A surface that mixes charged side chains, nonpolar side chains and exposed backbone poses a chemical problem: whatever covers it displaces water, and must offer each group a suitable partner in return. The site considered here, on a helix-turn-helix protein from Listeria, is such a surface, and the binder is a nanobody (VHH) of 114 residues.

Target sequence: MAQRQGFTIITNRVIDDEQLKGADKLVFMAICRYAHNKTRKCHPSRETLMKKAGVSKKPFQTSLTTLEARGYICIERRTSNGLKLSNEYTVMG

Starting nanobody sequence: QVQLVETGGGLVQPGGSLRLSCTASGFTSKYPLMTWYRQAPGKQRELVAVINLEDGITNYTDSVRGRFTISRDNTKNMVYLQMNSLKPEDTAVYYCNVKYSSSWGQGTQVTVSS

Computed backbone of the complex, before any changes:
Amino acid sequence: MAQRQGFTIITNRVIDDEQLKGADKLVFMAICRYAHNKTRKCHPSRETLMKKAGVSKKPFQTSLTTLEARGYICIERRTSNGLKLSNEYTVMG
Amino acid sequence: QVQLVETGGGLVQPGGSLRLSCTASGFTSKYPLMTWYRQAPGKQRELVAVINLEDGITNYTDSVRGRFTISRDNTKNMVYLQMNSLKPEDTAVYYCNVKYSSSWGQGTQVTVSS
């Protein structure tokens, strides 16, 4: 099914934050692209987010740490029967 | 070292209300998110609600959205969880935390039963 043209809304807070690097803003944008409109939560894989953001593994991990430390996202680890699942991300900014 | 004290738990009937309080002391981090978690017997600890202390943005797990309200008192370094329309499924030990803290408080028991 072809998806209709849609939008991802990014608040000015993250755009205006001069302490964030370009990769940080791209990773945040990728998370927002997958976040449910009402709950602002999603659980895409790391690989999915890296591909959407256009960043490699090390910058991606650094950006997640930065975004979480500045309160733009909340990250919760998920497991099922001892197996790791993709993280849950909550957009907070 | 951060010390977290949760209070306000108790036994309540379905449909009732409780207000939980979280006092954090020894906190020196500038990390802006404070979070309520809960853990029911035999289950993993789950996020319930989160507040960004810098701008007041909040979020909730789906099962409590519309019933629970997280808030703060900037003058007293306190975070609250107002719990309305309580259900038996809300029975758990409730914990507050700052995301990067390695320490947990003892929690406060909430029991919803007729």

Numbering is sequential along each chain and follows no antibody scheme. All structures and binding effects here are computed, not measured.

In the starting model, the binder's Leu33, Val50 and Ile57 gather around target Met92. Binder Asp55 pairs with target Arg13, binder Lys99 pairs with target Glu76, and binder Asn52, Asn59, Lys99 and Tyr100 form hydrogen bonds to the target's backbone. Each design makes one substitution in the parent, meaning the best design so far, and is compared with it.

## Design 1: Leu33Phe

The bottom line on Leu33Phe is much poorer predicted binding. In the parent, Leu33 of the first binding loop, CDR1, rests against target Gly71 and Met92. With phenylalanine, no reliable arrangement of the complex emerges. Both side chains are nonpolar, so the likely difficulty is shape: a broad, rigid ring may not fit where a branched leucine does.

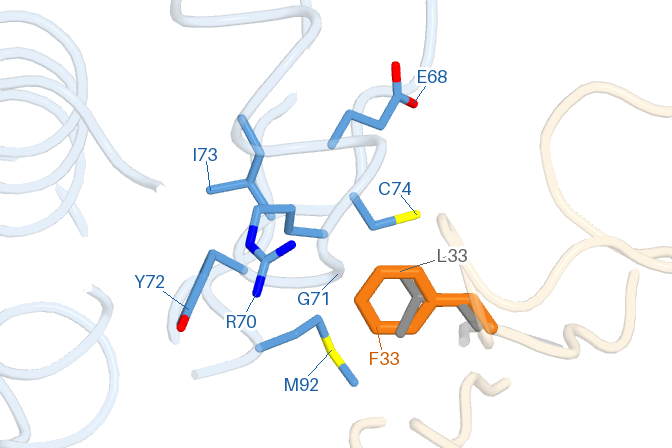
Leu33Phe laid onto the parent's pose near target Gly71, Cys74 and Met92, with the old side chain gray, the new one orange and target residues blue. Dashes in these pictures mark polar contacts in a single prediction; the description keeps to bonds found in a majority of the models.

## Design 2: Ser102Asp

Assuming the binder acquires Ser102Asp, the complex is predicted to be more stable. Neither serine nor aspartate at this CDR3 position makes a lasting contact with the target, and nearby binder Tyr100 loses its hydrogen bond to target Glu68. The contacts do not explain the gain. Ser102Asp is carried forward in the new parent.

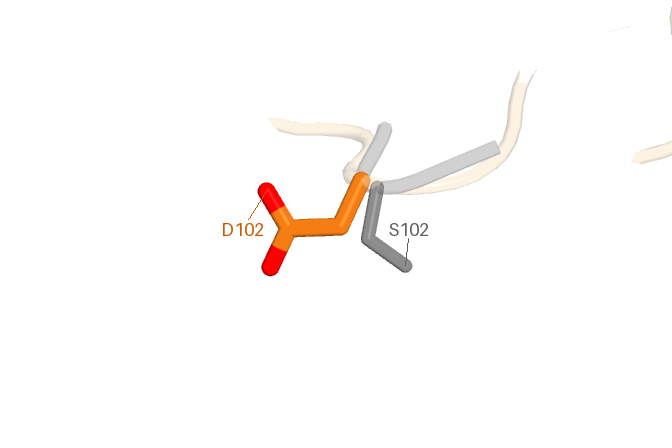
Ser102Asp, with no target residue close enough to be drawn.

## Design 3: Thr58Pro

For complex formation, the computed consequence of Thr58Pro is a large loss. Thr58 in CDR2 only grazes target Met92, yet the proline variant cannot be placed on the target with confidence. Proline removes a backbone NH and restricts the chain's geometry, which could displace the binder's flanking contact residues, Ile57 and Asn59.

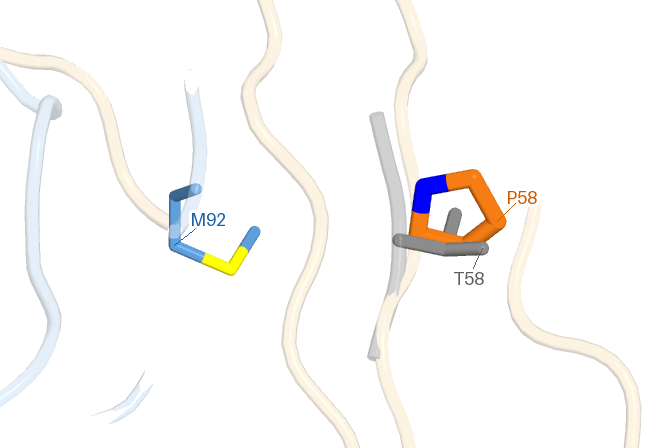
Thr58Pro laid onto the parent's pose, with target Met92.

## Design 4: Gly56Asp

The Gly56Asp variant is one to drop, as it is predicted to bind far worse. Gly56 in CDR2 has no steady partner on the target, but with aspartate the binding mode becomes uncertain. Glycine allows backbone angles that are costly for other residues, so the loop may need it in order to turn. A third consecutive acid, after binder Glu54 and Asp55, may also be unfavorable.

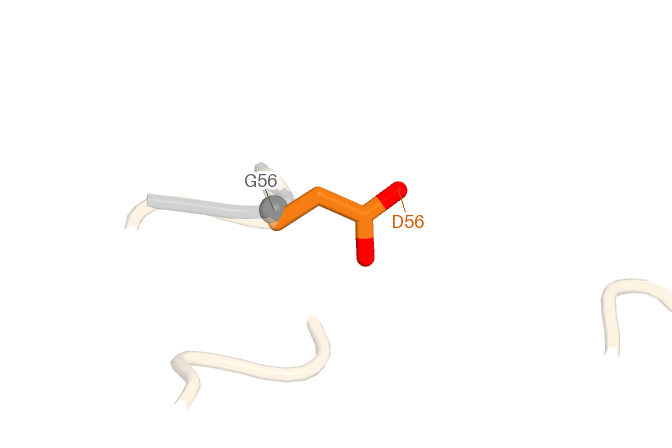
Gly56Asp laid onto the parent's pose, with no target residue near enough to show.

## Design 5: Ser101Thr

If the binder takes on Ser101Thr, its engagement with the target is expected to be impaired. This CDR3 position makes no persistent contact before or after, although the variant docks differently. Threonine's extra methyl group might alter the loop's preferred shape, but no direct contact accounts for the loss. Serine stays.

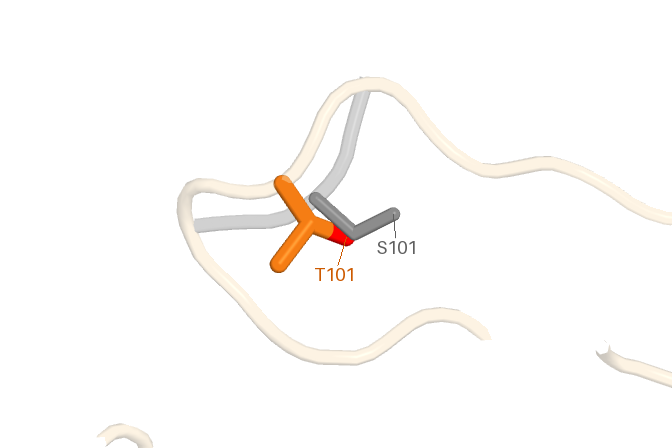
Ser101Thr, with the parent laid onto the new pose and no target residue near enough to show.

## Design 6: Glu54Leu

Under Glu54Leu, the predicted affinity moves sharply upward. In the parent, Glu54 of CDR2 forms a salt bridge with target Arg13, whereas leucine makes no steady contact, so the contacts alone do not explain the result. One possibility is that binder Asp55 already satisfies that arginine, and a second acid beside it costs more in repulsion and lost hydration than it returns. The parent now carries Glu54Leu and Ser102Asp.

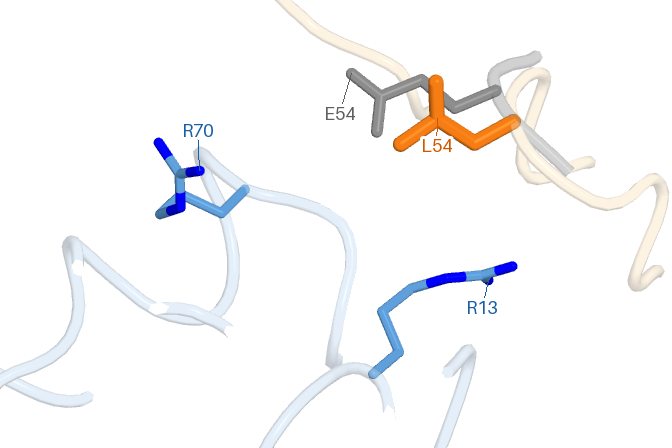
Glu54Leu, with target Arg13 and Arg70.

## Design 7: Ile57Phe

Ile57Phe comes down to much poorer binding in the model. Ile57 of CDR2 is one of the aliphatic side chains lying against target Met92, and its replacement leaves no trustworthy docking. Aromatic rings often pair well with methionine, but only where they have room, and this cluster probably lacks it.

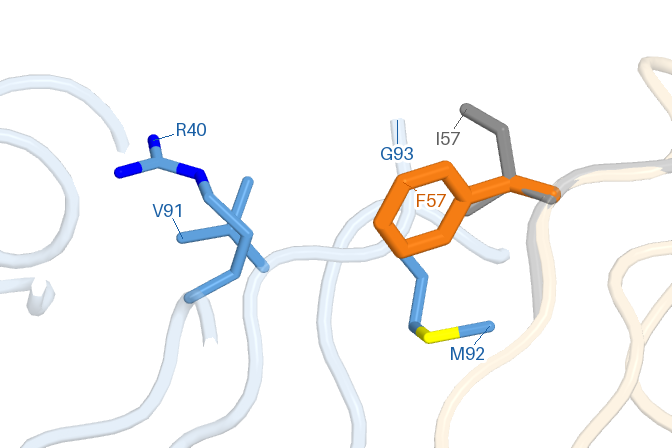
Ile57Phe laid onto the parent's pose, with target Arg40, Val91, Met92 and Gly93.

## Design 8: Asp55Leu

Should the binder acquire Asp55Leu, the modelled complex becomes far less stable. Asp55 in CDR2 forms a salt bridge with target Arg13. Leucine merely brushes target Ala69 and Arg70, with the binder sitting differently. The inference is that the loop gives up its hold on the arginine and receives little in exchange. Notice that replacing an acid with leucine has opposite outcomes at adjacent positions.

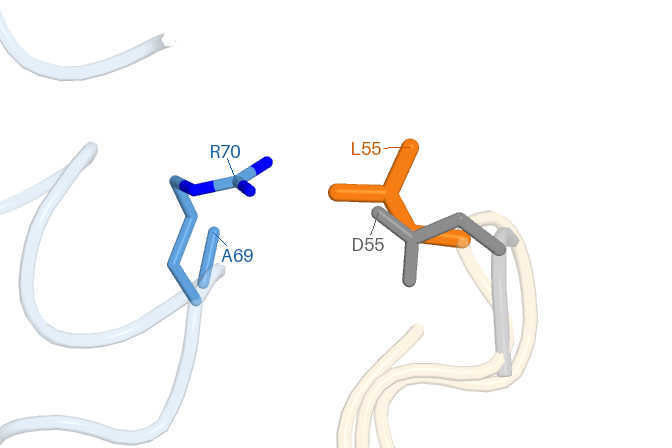
Asp55Leu, with the parent laid onto the new pose near target Ala69 and Arg70.

## Design 9: Val50Leu

The predicted effect of Val50Leu on complex formation is a large loss. Val50 in CDR2 touches target Met92, while leucine also reaches target Cys74 and Thr90. Elsewhere, binder Asn59 gains contact with target Met92, and binder Tyr100 loses a hydrogen bond to the backbone of target Thr65. The longer side chain may act as a wedge, touching more residues locally while spoiling the wider fit.

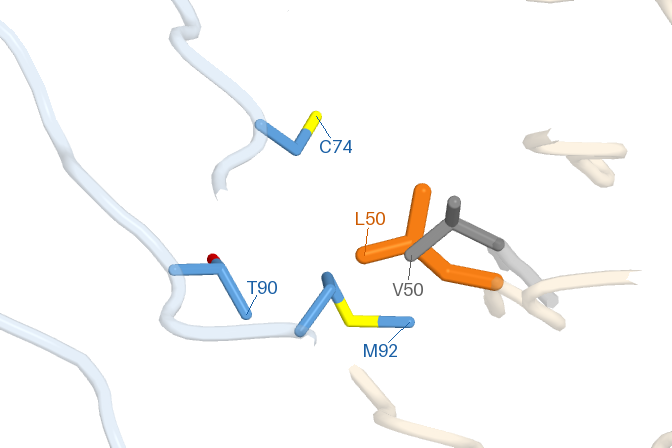
Val50Leu, with target Cys74, Thr90 and Met92.

## Design 10: Lys99Tyr

The Lys99Tyr variant is set aside, with far weaker computed binding. Lys99 in CDR3 forms salt bridges with target Glu68 and Glu76 and a hydrogen bond to the backbone of target Ile75. Tyrosine keeps a bond to that backbone, hydrogen bonds to target Glu68 and touches target Cys74, but neither salt bridge survives. The binder shifts, parting its Tyr37 from target Glu76 and its Leu33 from target Cys74. A neutral hydroxyl seems a poor replacement for a positive charge between two acids.

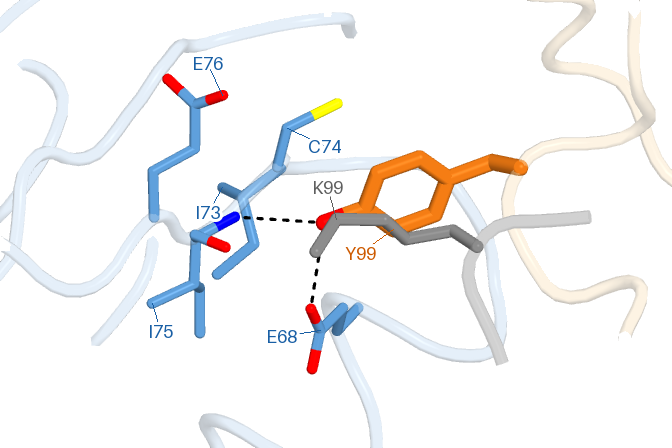
Lys99Tyr, with target Glu68, Cys74, Ile75 and Glu76.

## Design 11: Leu33Phe

If the current parent takes on Leu33Phe, its engagement is predicted to be severely impaired. Binder Leu33 now contacts target Cys74 as well as Gly71 and Met92, and phenylalanine again yields no dependable complex. The substitutions acquired at binder positions 54 and 102 apparently do nothing to accommodate the ring.

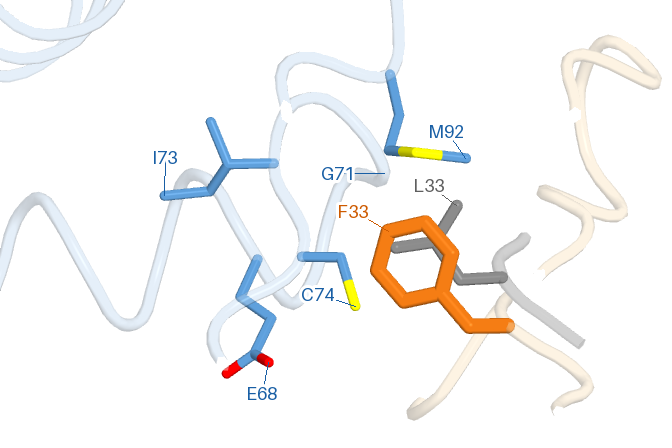
Leu33Phe, with target Glu68, Gly71, Ile73, Cys74 and Met92.

## Design 12: Asp55Lys

Under Asp55Lys, the computed affinity falls steeply. The aspartate's salt bridge with target Arg13 disappears, lysine finds no lasting partner, and the binder adopts another orientation. Reversing the charge plausibly turns an attraction to the arginine into a repulsion.

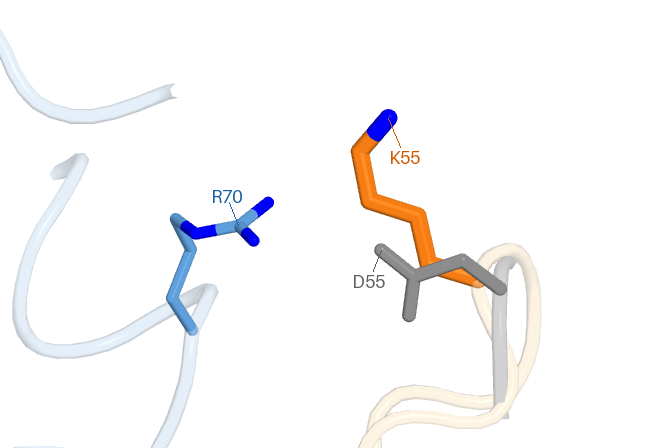
Asp55Lys, with the parent laid onto the new pose near target Arg70.

## Design 13: Leu33Ser

The verdict on Leu33Ser is much poorer predicted binding. Leucine spans target Gly71, Cys74 and Met92, while the serine variant has no well-defined placement. A short polar side chain probably leaves this largely nonpolar patch uncovered, which suggests that avoiding bulk is only part of the requirement here.

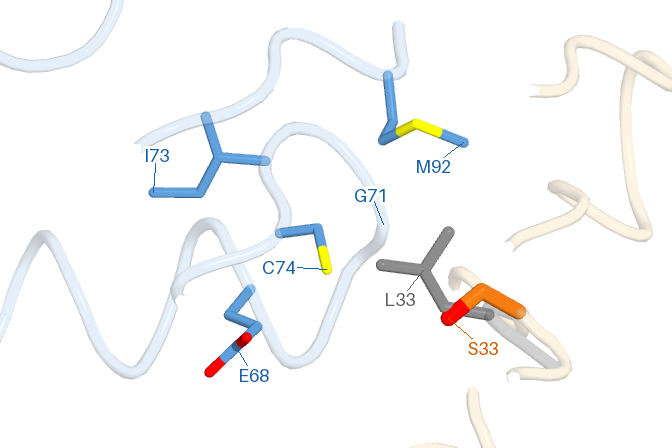
Leu33Ser laid onto the parent's pose, with target Gly71, Cys74 and Met92.

## Design 14: Lys99Glu

Assuming the binder acquires Lys99Glu, the complex is expected to be far less stable. Lysine bridges target Glu68 and Glu76 and bonds to the backbone of target Ile75. With glutamate, no convincing complex is found. A third carboxylate would presumably repel the other two, and together with the tyrosine result this points to a need for positive charge.

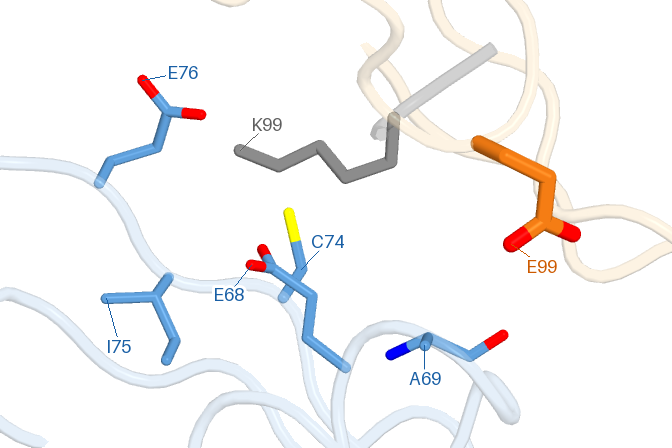
Lys99Glu laid onto the parent's pose, with target Glu68, Ile75 and Glu76.

## Design 15: Asp55Trp

For complex formation, the computed consequence of Asp55Trp is a large gain. The salt bridge to target Arg13 is lost, but tryptophan lies against that same arginine and extends to target Tyr72 and Gly93. An indole ring offers a broad surface and can attract a guanidinium group through a cation–π interaction. It may therefore keep hold of the arginine, as leucine and lysine do not, while covering more of the target than aspartate. Asp55Trp joins Glu54Leu and Ser102Asp in the parent.

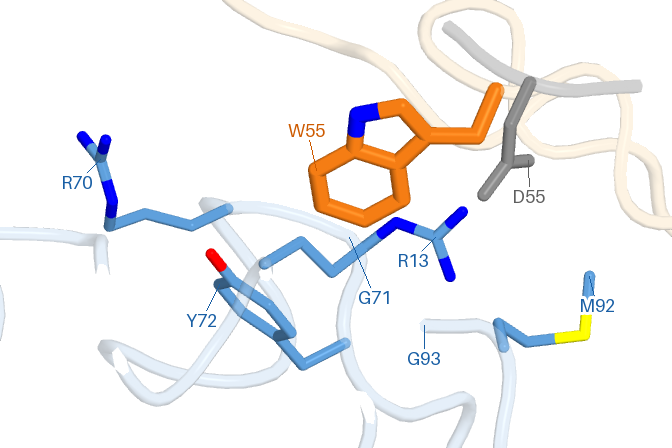
Asp55Trp, with target Arg13, Tyr72 and Gly93 among the surrounding residues.

## Design 16: Asn52Ser

The Asn52Ser variant is dropped, since it is predicted to bind much worse. Asn52 in CDR2 forms hydrogen bonds to the backbone of target Gly71 and Met92, and serine scarcely reaches either residue. Although both side chains are polar, the length and geometry of the amide appear necessary to link these two target loops.

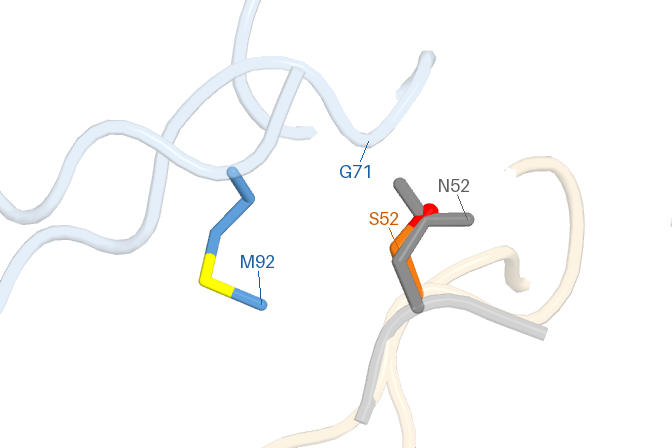
Asn52Ser, with target Gly71 and Met92.

## Design 17: Leu33Gly

If the binder takes on Leu33Gly, its modelled engagement is greatly impaired. Glycine removes the side chain that meets target Gly71, Cys74 and Met92, and the docking becomes unreliable. As with serine, an unfilled space is a reasonable explanation, perhaps compounded by a more flexible backbone.

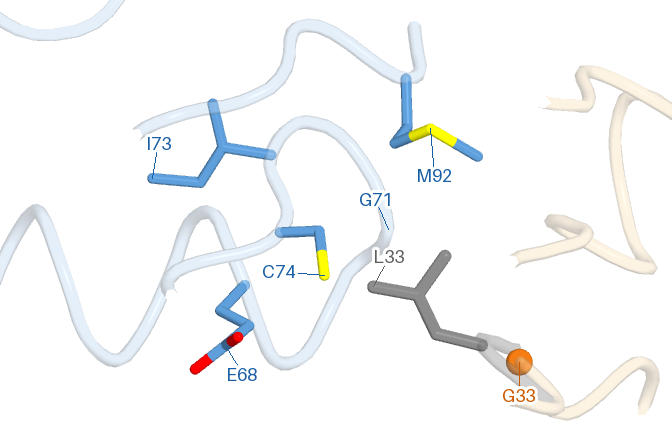
Leu33Gly laid onto the parent's pose, with target Gly71, Cys74 and Met92.

## Design 18: Leu33Tyr

Under Leu33Tyr, the predicted affinity moves far downward. Tyrosine retains leucine's packing partners, adds target Glu68, and hydrogen bonds to the backbone of target Glu68, Gly71 and Ile73. Binder Tyr31, Trp55 and Tyr100 also gain contacts. However, binder Pro32 leaves target Arg70, and binder Tyr37 loses both its hydrogen bond and its packing with target Glu76. Making room for a ring seems to cost more elsewhere than the new contacts repay.

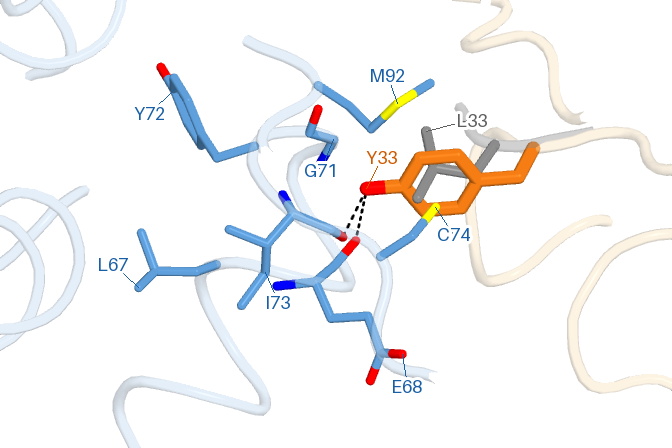
Leu33Tyr, with target Glu68, Gly71, Ile73, Cys74 and Met92.

## Design 19: Trp55Ser

The bottom line on Trp55Ser is much poorer computed binding. Serine forms a hydrogen bond to the backbone of target Met92, but gives up tryptophan's packing against target Arg13, Tyr72 and Gly93. A small polar contact, which must compete with water, probably cannot replace that broad coverage. Tryptophan stays.

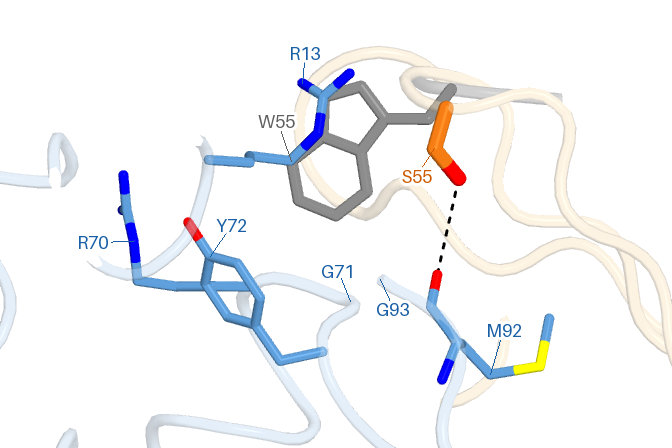
Trp55Ser, with target Arg13, Tyr72, Met92 and Gly93.

## What the target asks of a binder

The best design overall is design 15, which carries Glu54Leu, Asp55Trp and Ser102Asp. It is predicted to bind far better than the starting nanobody, and its interface is modelled with confidence.

Final sequence: QVQLVETGGGLVQPGGSLRLSCTASGFTSKYPLMTWYRQAPGKQRELVAVINLLWGITNYTDSVRGRFTISRDNTKNMVYLQMNSLKPEDTAVYYCNVKYSDSWGQGTQVTVSS

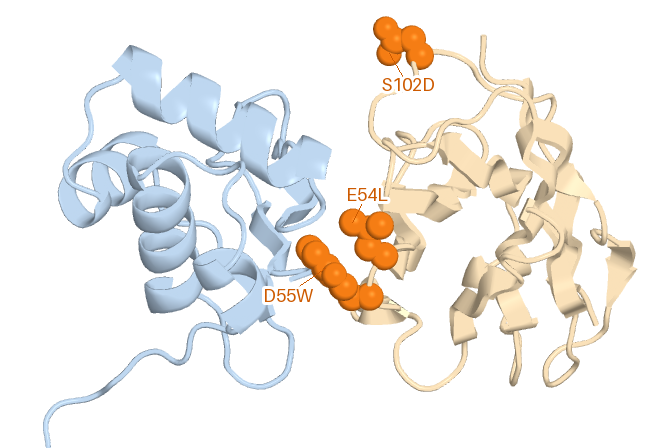
The whole final complex, with the target pale blue, the binder pale orange and the side chains changed by Glu54Leu, Asp55Trp and Ser102Asp as orange spheres.

Around target Met92, the predictions favor closely fitted aliphatic side chains: binder Leu33, Val50 and Ile57. They favor an amide at binder position 52 to reach the target's backbone, a positive lysine at 99 between target Glu68 and Glu76, and a residue at 55 that engages target Arg13, with tryptophan well ahead of aspartate. Binder Tyr100 and Asn59, and framework residues such as Tyr37 and Leu47, also contact the target, though no substitution tests them. Leucine at binder position 54 and aspartate at 102 are favored without any steady contact to explain why.

In the binder, the predictions argue against aromatic or very small residues at 33, extra bulk at 50 or 57, a shorter side chain at 52, loss of the positive charge at 99, and leucine, lysine or serine at 55. They also favor leaving Gly56, Thr58 and Ser101 alone, probably because residues with little or no contact of their own can still shape the loops that meet the target.